Tuning a minibinder against a nuclear transport factor 2 family protein

The target was a nuclear transport factor 2 family protein from Actinomycetes.

Target sequence: MTRAELSPTVESYFDLMDGPDPARVIDVFTVDAVVVDDGRTYRGREEILGWLSGPASEFTTTSTRISAVQHATAADVVVLLVGDFPGGRVELRHHFVQEAGGLVSGLTIGV

Starting binder sequence: MSEFEKELIKLFDEGNYDEAEKLVEKQLEKDNSDILKEMLKFAKKAKKGGPNTKGIIKQSIIYYVEELKKLQ

All structures and effects on binding described here were predicted computationally, and none was measured in a laboratory.

The first trial made the substitution Ser60Lys in the starting design, which served as the parent, meaning the best design so far. Ser60, in the binder's fourth helix, rested against target Pro86 and hydrogen-bonded to its backbone. The modelled interface deteriorated sharply, and the parent was kept. The variant could not be placed reliably on the target, so its contacts were unknown. A long, charged lysine may have been unable to fit where the small serine met the target's loop.

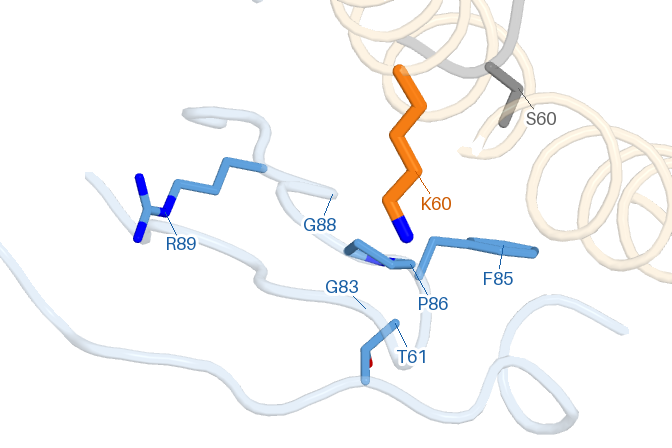
Ser60Lys near target Thr61, Phe85 and Pro86, with the old side chain in gray, the new one in orange and target residues in blue. Each close-up shows one of several predicted models, with close polar atoms joined by dashes; the description keeps to bonds found in a majority of the models.

The second trial, Ser60Tyr, exchanged the same serine beside target Pro86 for an aromatic residue that also carries a hydroxyl. It was predicted to destabilize the complex and was dropped. No dependable binding arrangement emerged. Tyrosine holds its hydroxyl much farther from the main chain, so it probably could not reproduce serine's close approach.

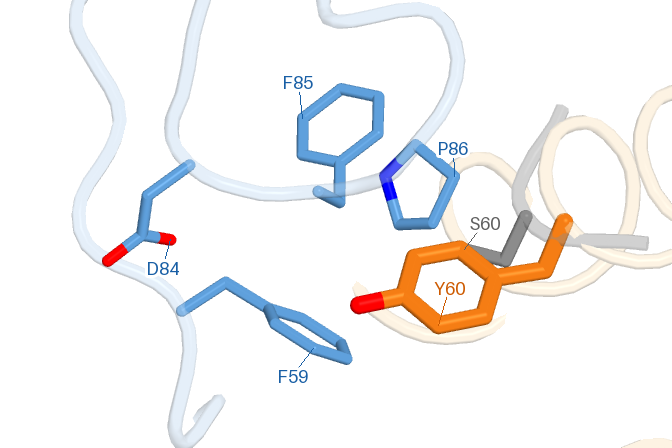
Ser60Tyr with target Phe59, Asp84, Phe85 and Pro86.

The third trial combined Tyr17Val/Phe42Gly. Tyr17, in the binder's second helix, touched and hydrogen-bonded to target Asp38, while Phe42, in the third, lay against target Phe59 and Pro86. The modelled interface was about as good as before, and the parent stayed. Neither new residue made a steady contact. Nearby hydrogen bonds were rearranged: binder Ala46, Gly49 and Gly50 lost theirs to target Arg40, Ala56 and Trp51, while binder Gly50 bonded to the target backbone at Pro55, and binder Thr53 at Pro55 and Ser57. These new bonds may have offset the loss of the aromatic rings.

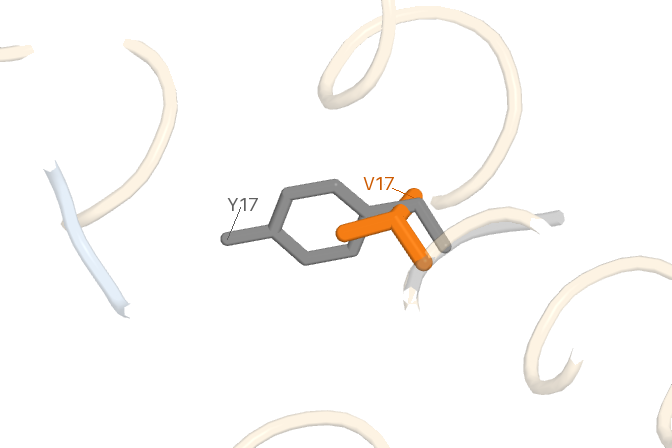
Tyr17Val, with the old binder laid onto the new pose and no target residue near enough to be drawn.

In the fourth trial, Pro51Leu altered the loop between the binder's third and fourth helices, where proline nestled against target Met17, Trp51, Leu52 and Ser57. The modelled interface deteriorated, so proline was retained. The variant's position on the target was uncertain. Since leucine is also nonpolar, the site probably depended on proline's compact shape or its restraint of the loop.

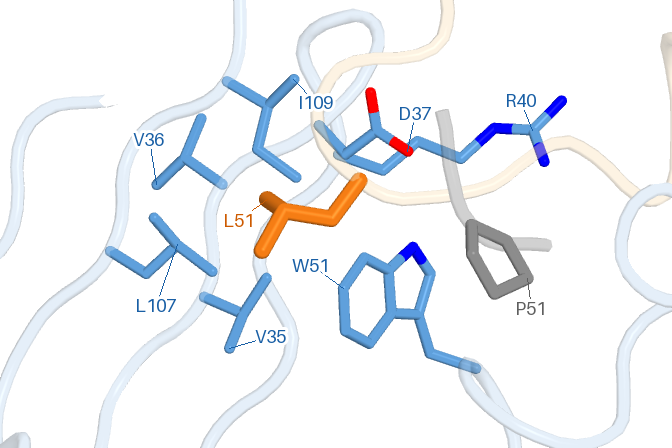
Pro51Leu laid onto the parent's pose, with target Val35, Asp37, Arg40 and Trp51.

The fifth trial introduced Gly55Lys/Ile56Lys into the fourth helix. Gly55 only grazed target Val90, Leu92 and Val111, whereas Ile56 sat against target Phe59, Leu81 and Phe85. The pair was predicted to destabilize the complex severely and was discarded. No reliable pose was found. Putting charges against nonpolar surfaces was a likely cost, although this trial could not divide it between the lysines.

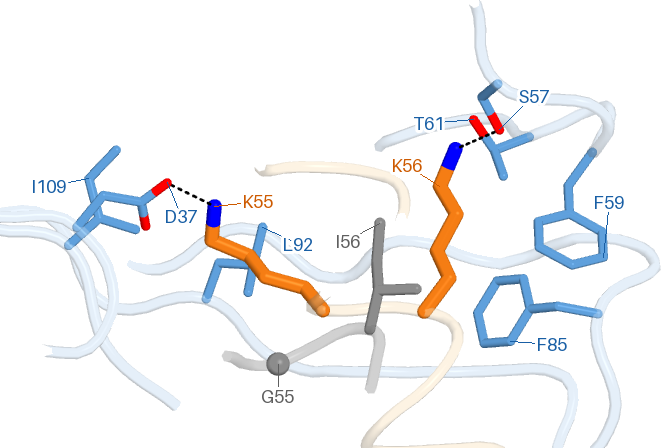
Gly55Lys/Ile56Lys with target Asp37, Phe59, Phe85 and Leu92.

The sixth trial tested Gly50Glu at a binder loop residue whose backbone hydrogen-bonded to target Trp51. Predicted stability was essentially unchanged, and the substitution was not adopted. The glutamate touched target Ala56 and bonded to the backbone of target Ser57. Binder Lys54 gained contact with target Asp37 and Arg40, but binder Ala46 lost its bond to that arginine. Position 50 apparently had room for a side chain, with gains and losses roughly cancelling.

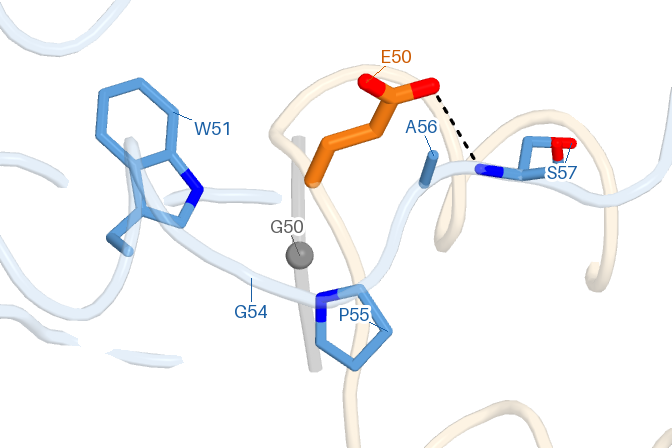
Gly50Glu with target Trp51, Pro55, Ala56 and Ser57.

The seventh trial, Ser60Trp, returned to the serine that bonded to the backbone of target Pro86. A large deterioration of the modelled interface followed, and the parent was kept. The prediction offered no trustworthy placement. Lysine, tyrosine and tryptophan differ chemically but are all much larger than serine, which suggested a shortage of space.

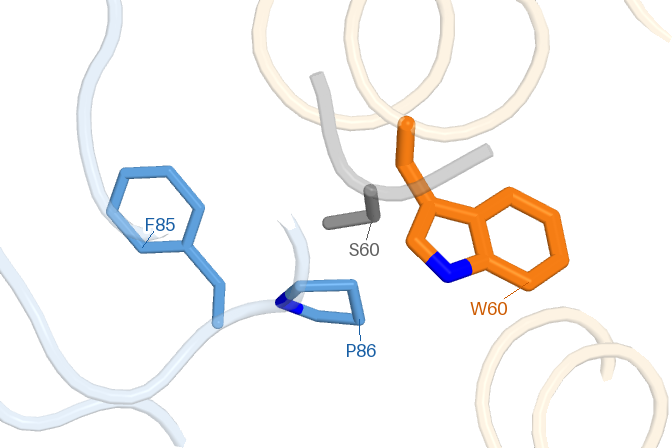
Ser60Trp beside target Phe85 and Pro86.

The eighth trial made Ile56Lys alone, replacing the side chain that met target Phe59, Leu81 and Phe85. This was predicted to destabilize the complex, and isoleucine stayed. Although the variant had no well-defined pose, the result fitted a hydrophobic patch that could not repay the cost of stripping water from a charge. The loss was smaller than with Gly55Lys/Ile56Lys, suggesting that the lysine at position 55 had added harm in that pair.

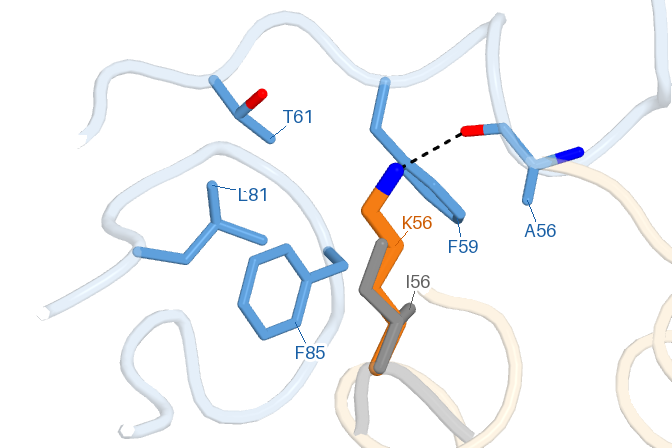
Ile56Lys with target Phe59, Thr61, Leu81 and Phe85.

The ninth trial paired Asn52Val/Ile56Arg. Binder Asn52 touched target Leu81 and Leu92 and bonded through its backbone to target Asp37, while binder Ile56 covered the adjoining hydrophobic patch. The modelled interface deteriorated greatly, and neither substitution was kept. New contacts could not be assigned with confidence. Arginine plausibly met the same difficulty as lysine at position 56, but the valine's share remained unknown.

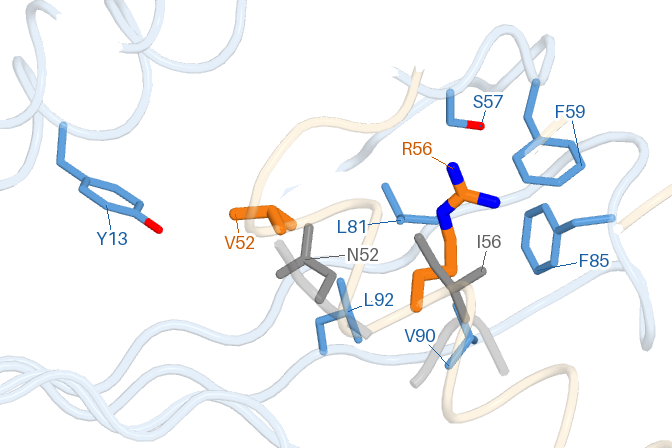
Asn52Val/Ile56Arg with target Phe59, Leu81, Phe85 and Leu92.

In the tenth trial, Gly55Arg/Ser60Tyr replaced the glycine that skimmed target Val90, Leu92 and Val111 and the serine next to target Pro86. The combination was predicted to destabilize the complex and was set aside. It yielded no convincing pose. Ser60Tyr alone had caused a broadly similar loss, so little could be inferred about the arginine.

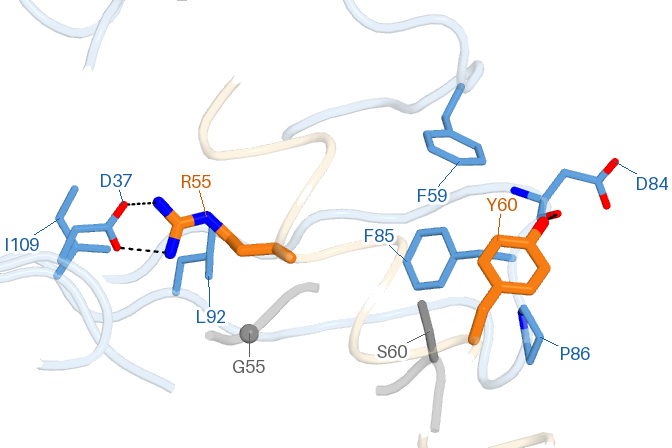
Gly55Arg/Ser60Tyr with target Asp37, Phe85, Pro86 and Leu92.

The eleventh trial, Tyr63Arg, changed a fourth-helix residue that lay over target Pro86 and Gly87. The modelled interface held about level, and the parent remained. Arginine touched the same residues, perhaps because its long side chain could cover the loop much as the ring had. Elsewhere, binder Thr53 gained bonds to the backbone of target Pro55 and Ser57, while the losses included the salt bridge from binder Lys45 to target Glu58.

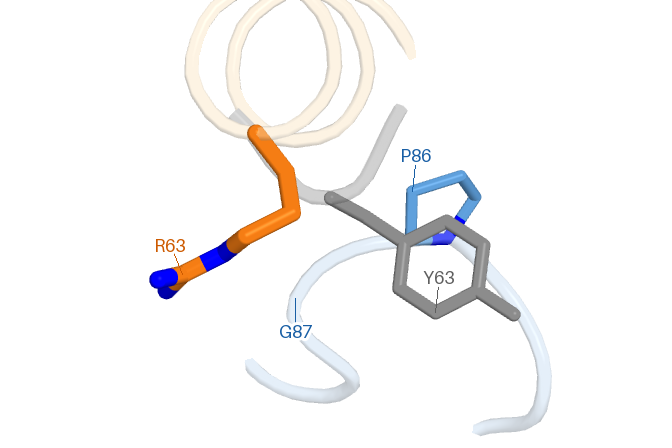
Tyr63Arg beside target Pro86 and Gly87.

The twelfth trial made Tyr17Ile, removing the ring and hydroxyl that had engaged target Asp38. It made no appreciable difference to predicted stability and was not carried forward. Isoleucine had no steady target contact, hydrogen bonds around the binder loop shifted, and binder Lys54 settled against target Asp37 and Arg40. Together with the third trial, this suggested that the tyrosine's original contacts were dispensable.

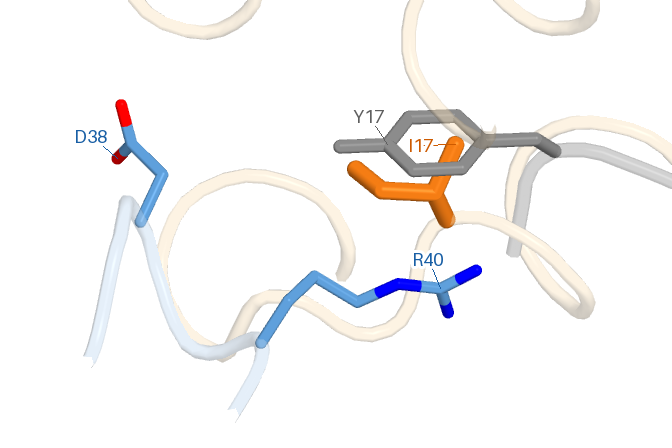
Tyr17Ile with target Asp38 and Arg40.

The thirteenth trial tested Asn52Thr at the loop residue that touched target Leu81 and Leu92 and made a backbone hydrogen bond to target Asp37. The modelled interface improved, and this variant became the parent. Threonine kept the leucine contacts without the hydrogen bond. Binder Thr53 now touched target Ser57 and bonded to the target backbone there and at Pro55, while binder Tyr17 and Ala46 lost their earlier contacts with target Asp38 and Arg40. A compact, less polar side chain may have seated the loop better beside the leucines. The Thr53 bonds were unlikely to be the whole explanation, since they had also appeared in neutral trials.

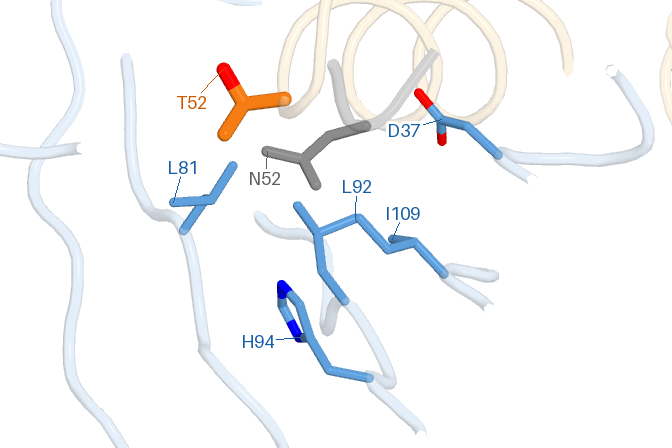
Asn52Thr with target Asp37, Leu81, Leu92 and His94.

The fourteenth trial added Pro51Val/Tyr63Ala to this parent, in which Pro51 met target Met17, Trp51 and Leu52, and Tyr63 covered target Pro86 and Gly87. The substitutions were predicted to destabilize the complex strongly and were rejected. The binder no longer had a dependable placement. Disturbing separate packing sites at once was a plausible cause, consistent with Pro51Leu, though neither substitution was tested alone.

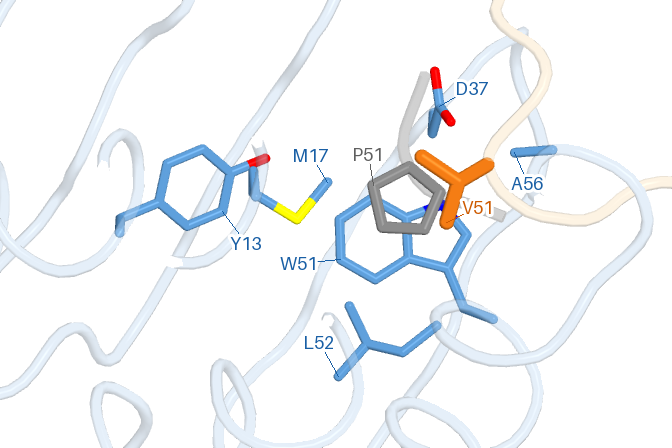
Pro51Val with target Tyr13, Met17, Trp51 and Leu52.

The fifteenth trial combined Gly50Ala/Lys54Ser. In the parent, Gly50 made only glancing contact with target Asp37, Trp51, Gly54 and Pro55, while binder Lys54 leaned on target Asp37 and Arg40 and hydrogen-bonded to target Tyr42. The pair was predicted to stabilize the complex and joined Asn52Thr in a new parent. Alanine fitted against target Gly54 and Pro55, whereas serine merely brushed target Asp37 and Asp38. The backbones of binder Ala46 and Lys47 regained bonds to target Arg40, and binder Thr52 lost contact with target Leu92. The added methyl may have steadied the loop, and removing the lysine may have freed the like-charged arginine, but the effects could not be separated.

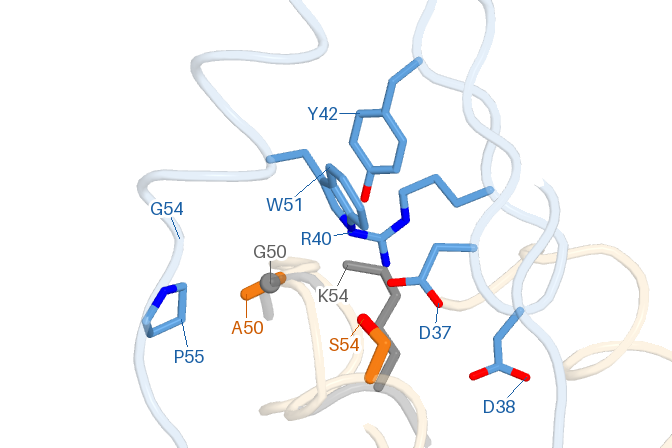
Gly50Ala/Lys54Ser with target Asp37, Arg40, Tyr42, Gly54 and Pro55.

In the sixteenth trial, Lys58Asn replaced a fourth-helix lysine that touched target Asp38 and Val111 and formed a salt bridge with the aspartate. The modelled interface deteriorated markedly, so lysine stayed. Asparagine still touched target Asp38 and hydrogen-bonded to it, but did not reach the valine. Binder Ala46 and Lys47 lost their bonds to target Arg40, and binder Ala50 parted from target Pro55. A short, neutral amide apparently could not replace the lysine's reach and charge.

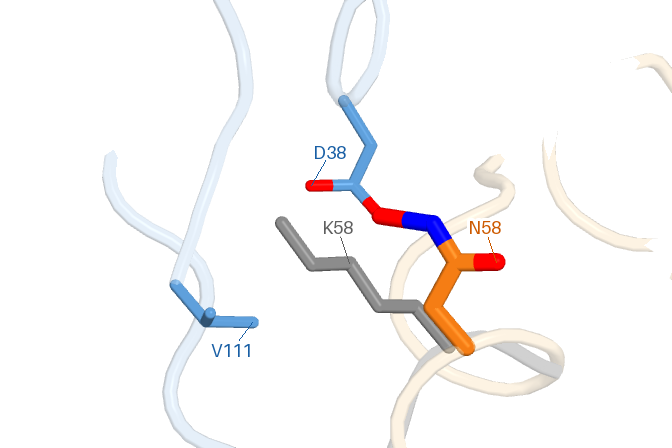
Lys58Asn with target Asp38 and Val111.

The seventeenth trial introduced Gln59Tyr/Tyr63Trp in the fourth helix, where Gln59 rested on target Val90 and Tyr63 on target Pro86 and Gly87. This was predicted to destabilize the complex, and the parent was retained. The new tyrosine touched target Phe85, Gly87, Arg89 and Val90 and bonded to the arginine's backbone. Tryptophan preserved the contacts at position 63, and binder Thr52 gained contact with target Leu81. These broader contacts did not explain the result, a reminder that touching more of the target need not help.

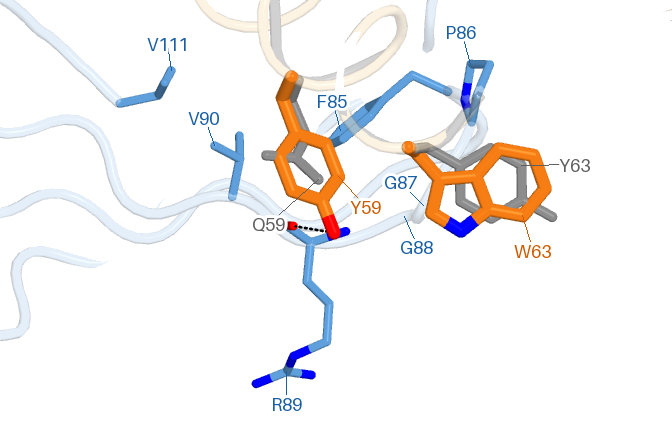
Gln59Tyr/Tyr63Trp with target Phe85, Pro86, Gly87, Arg89 and Val90.

The eighteenth trial made Tyr17His. In the current parent, the tyrosine bonded to the backbone of target Asp38 and lay against target Arg40. The modelled interface improved, and the substitution was carried forward. Histidine stayed against the arginine and hydrogen-bonded to it in place of the aspartate. An uncharged histidine can accept a hydrogen bond at a ring nitrogen, which may have suited the arginine at this distance. Valine and isoleucine offered no such group, although they had been tested in an earlier parent.

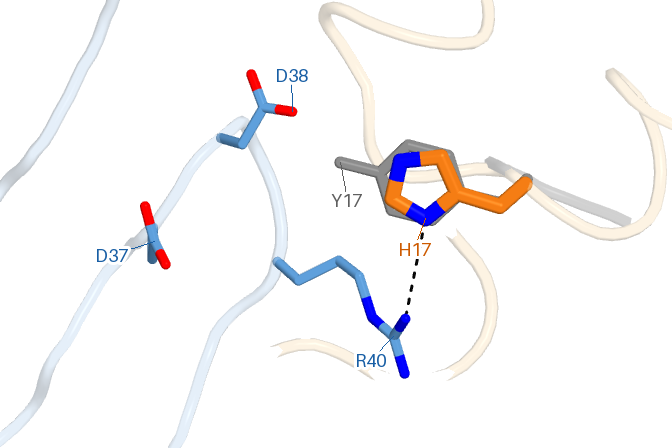
Tyr17His with target Asp37, Asp38 and Arg40.

The nineteenth trial, Gln59Val, shortened the side chain resting on target Val90. It was predicted to destabilize the complex substantially, and glutamine was kept. Valine maintained that contact, but binder Lys58 lost its packing against target Asp38. Hydrogen bonds to the backbone of target Pro55 and Ser57 passed from binder Thr53 to Thr52, and binder Ser54 gained a bond to target Asp37. Valine branches close to the backbone and suits helices less well than glutamine, so it may have shifted how this helix sat.

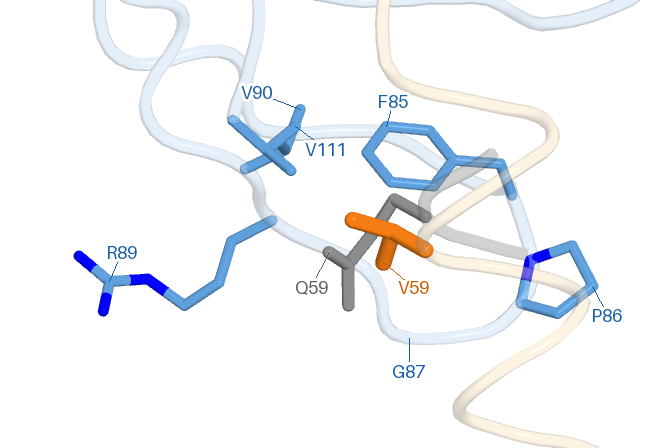
Gln59Val with target Phe85, Gly87, Arg89 and Val90.

The best design overall came from the eighteenth trial and carried Tyr17His/Gly50Ala/Asn52Thr/Lys54Ser. Its modelled interface was greatly improved over the start and was predicted with confidence.

Final binder sequence: MSEFEKELIKLFDEGNHDEAEKLVEKQLEKDNSDILKEMLKFAKKAKKGAPTTSGIIKQSIIYYVEELKKLQ

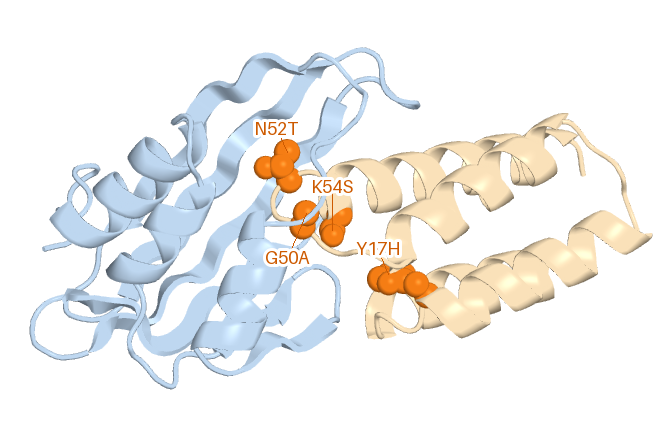
The whole final complex, with the target in pale blue, the binder in pale orange and side chains that differ from the start as orange spheres.

The predictions favored a binder that gripped this target mainly through its fourth helix and the preceding loop. They favored proline at binder position 51 against target Met17, Trp51 and Leu52, hydrophobic isoleucine at 56 against target Phe59, Leu81 and Phe85, and small serine at 60 beside target Pro86. A long, positive lysine was preferred at 58, reaching target Asp38 and Val111, as was glutamine at 59 against target Val90.

Around that core, the predictions favored histidine at binder position 17 as a partner for target Arg40, and threonine at 52, although it had no steady target contact in the final model. Alanine at 50 and serine at 54 were favored as a pair, and position 63 accepted either tyrosine or arginine. The predictions argued against a positive charge at 56, large side chains at 60, replacing Pro51, exchanging Lys58 for a short neutral residue, valine at 59, and enlarging 59 and 63 together. Long, charged residues at 55 appeared only in unfavorable pairs, leaving glycine the better-supported choice there.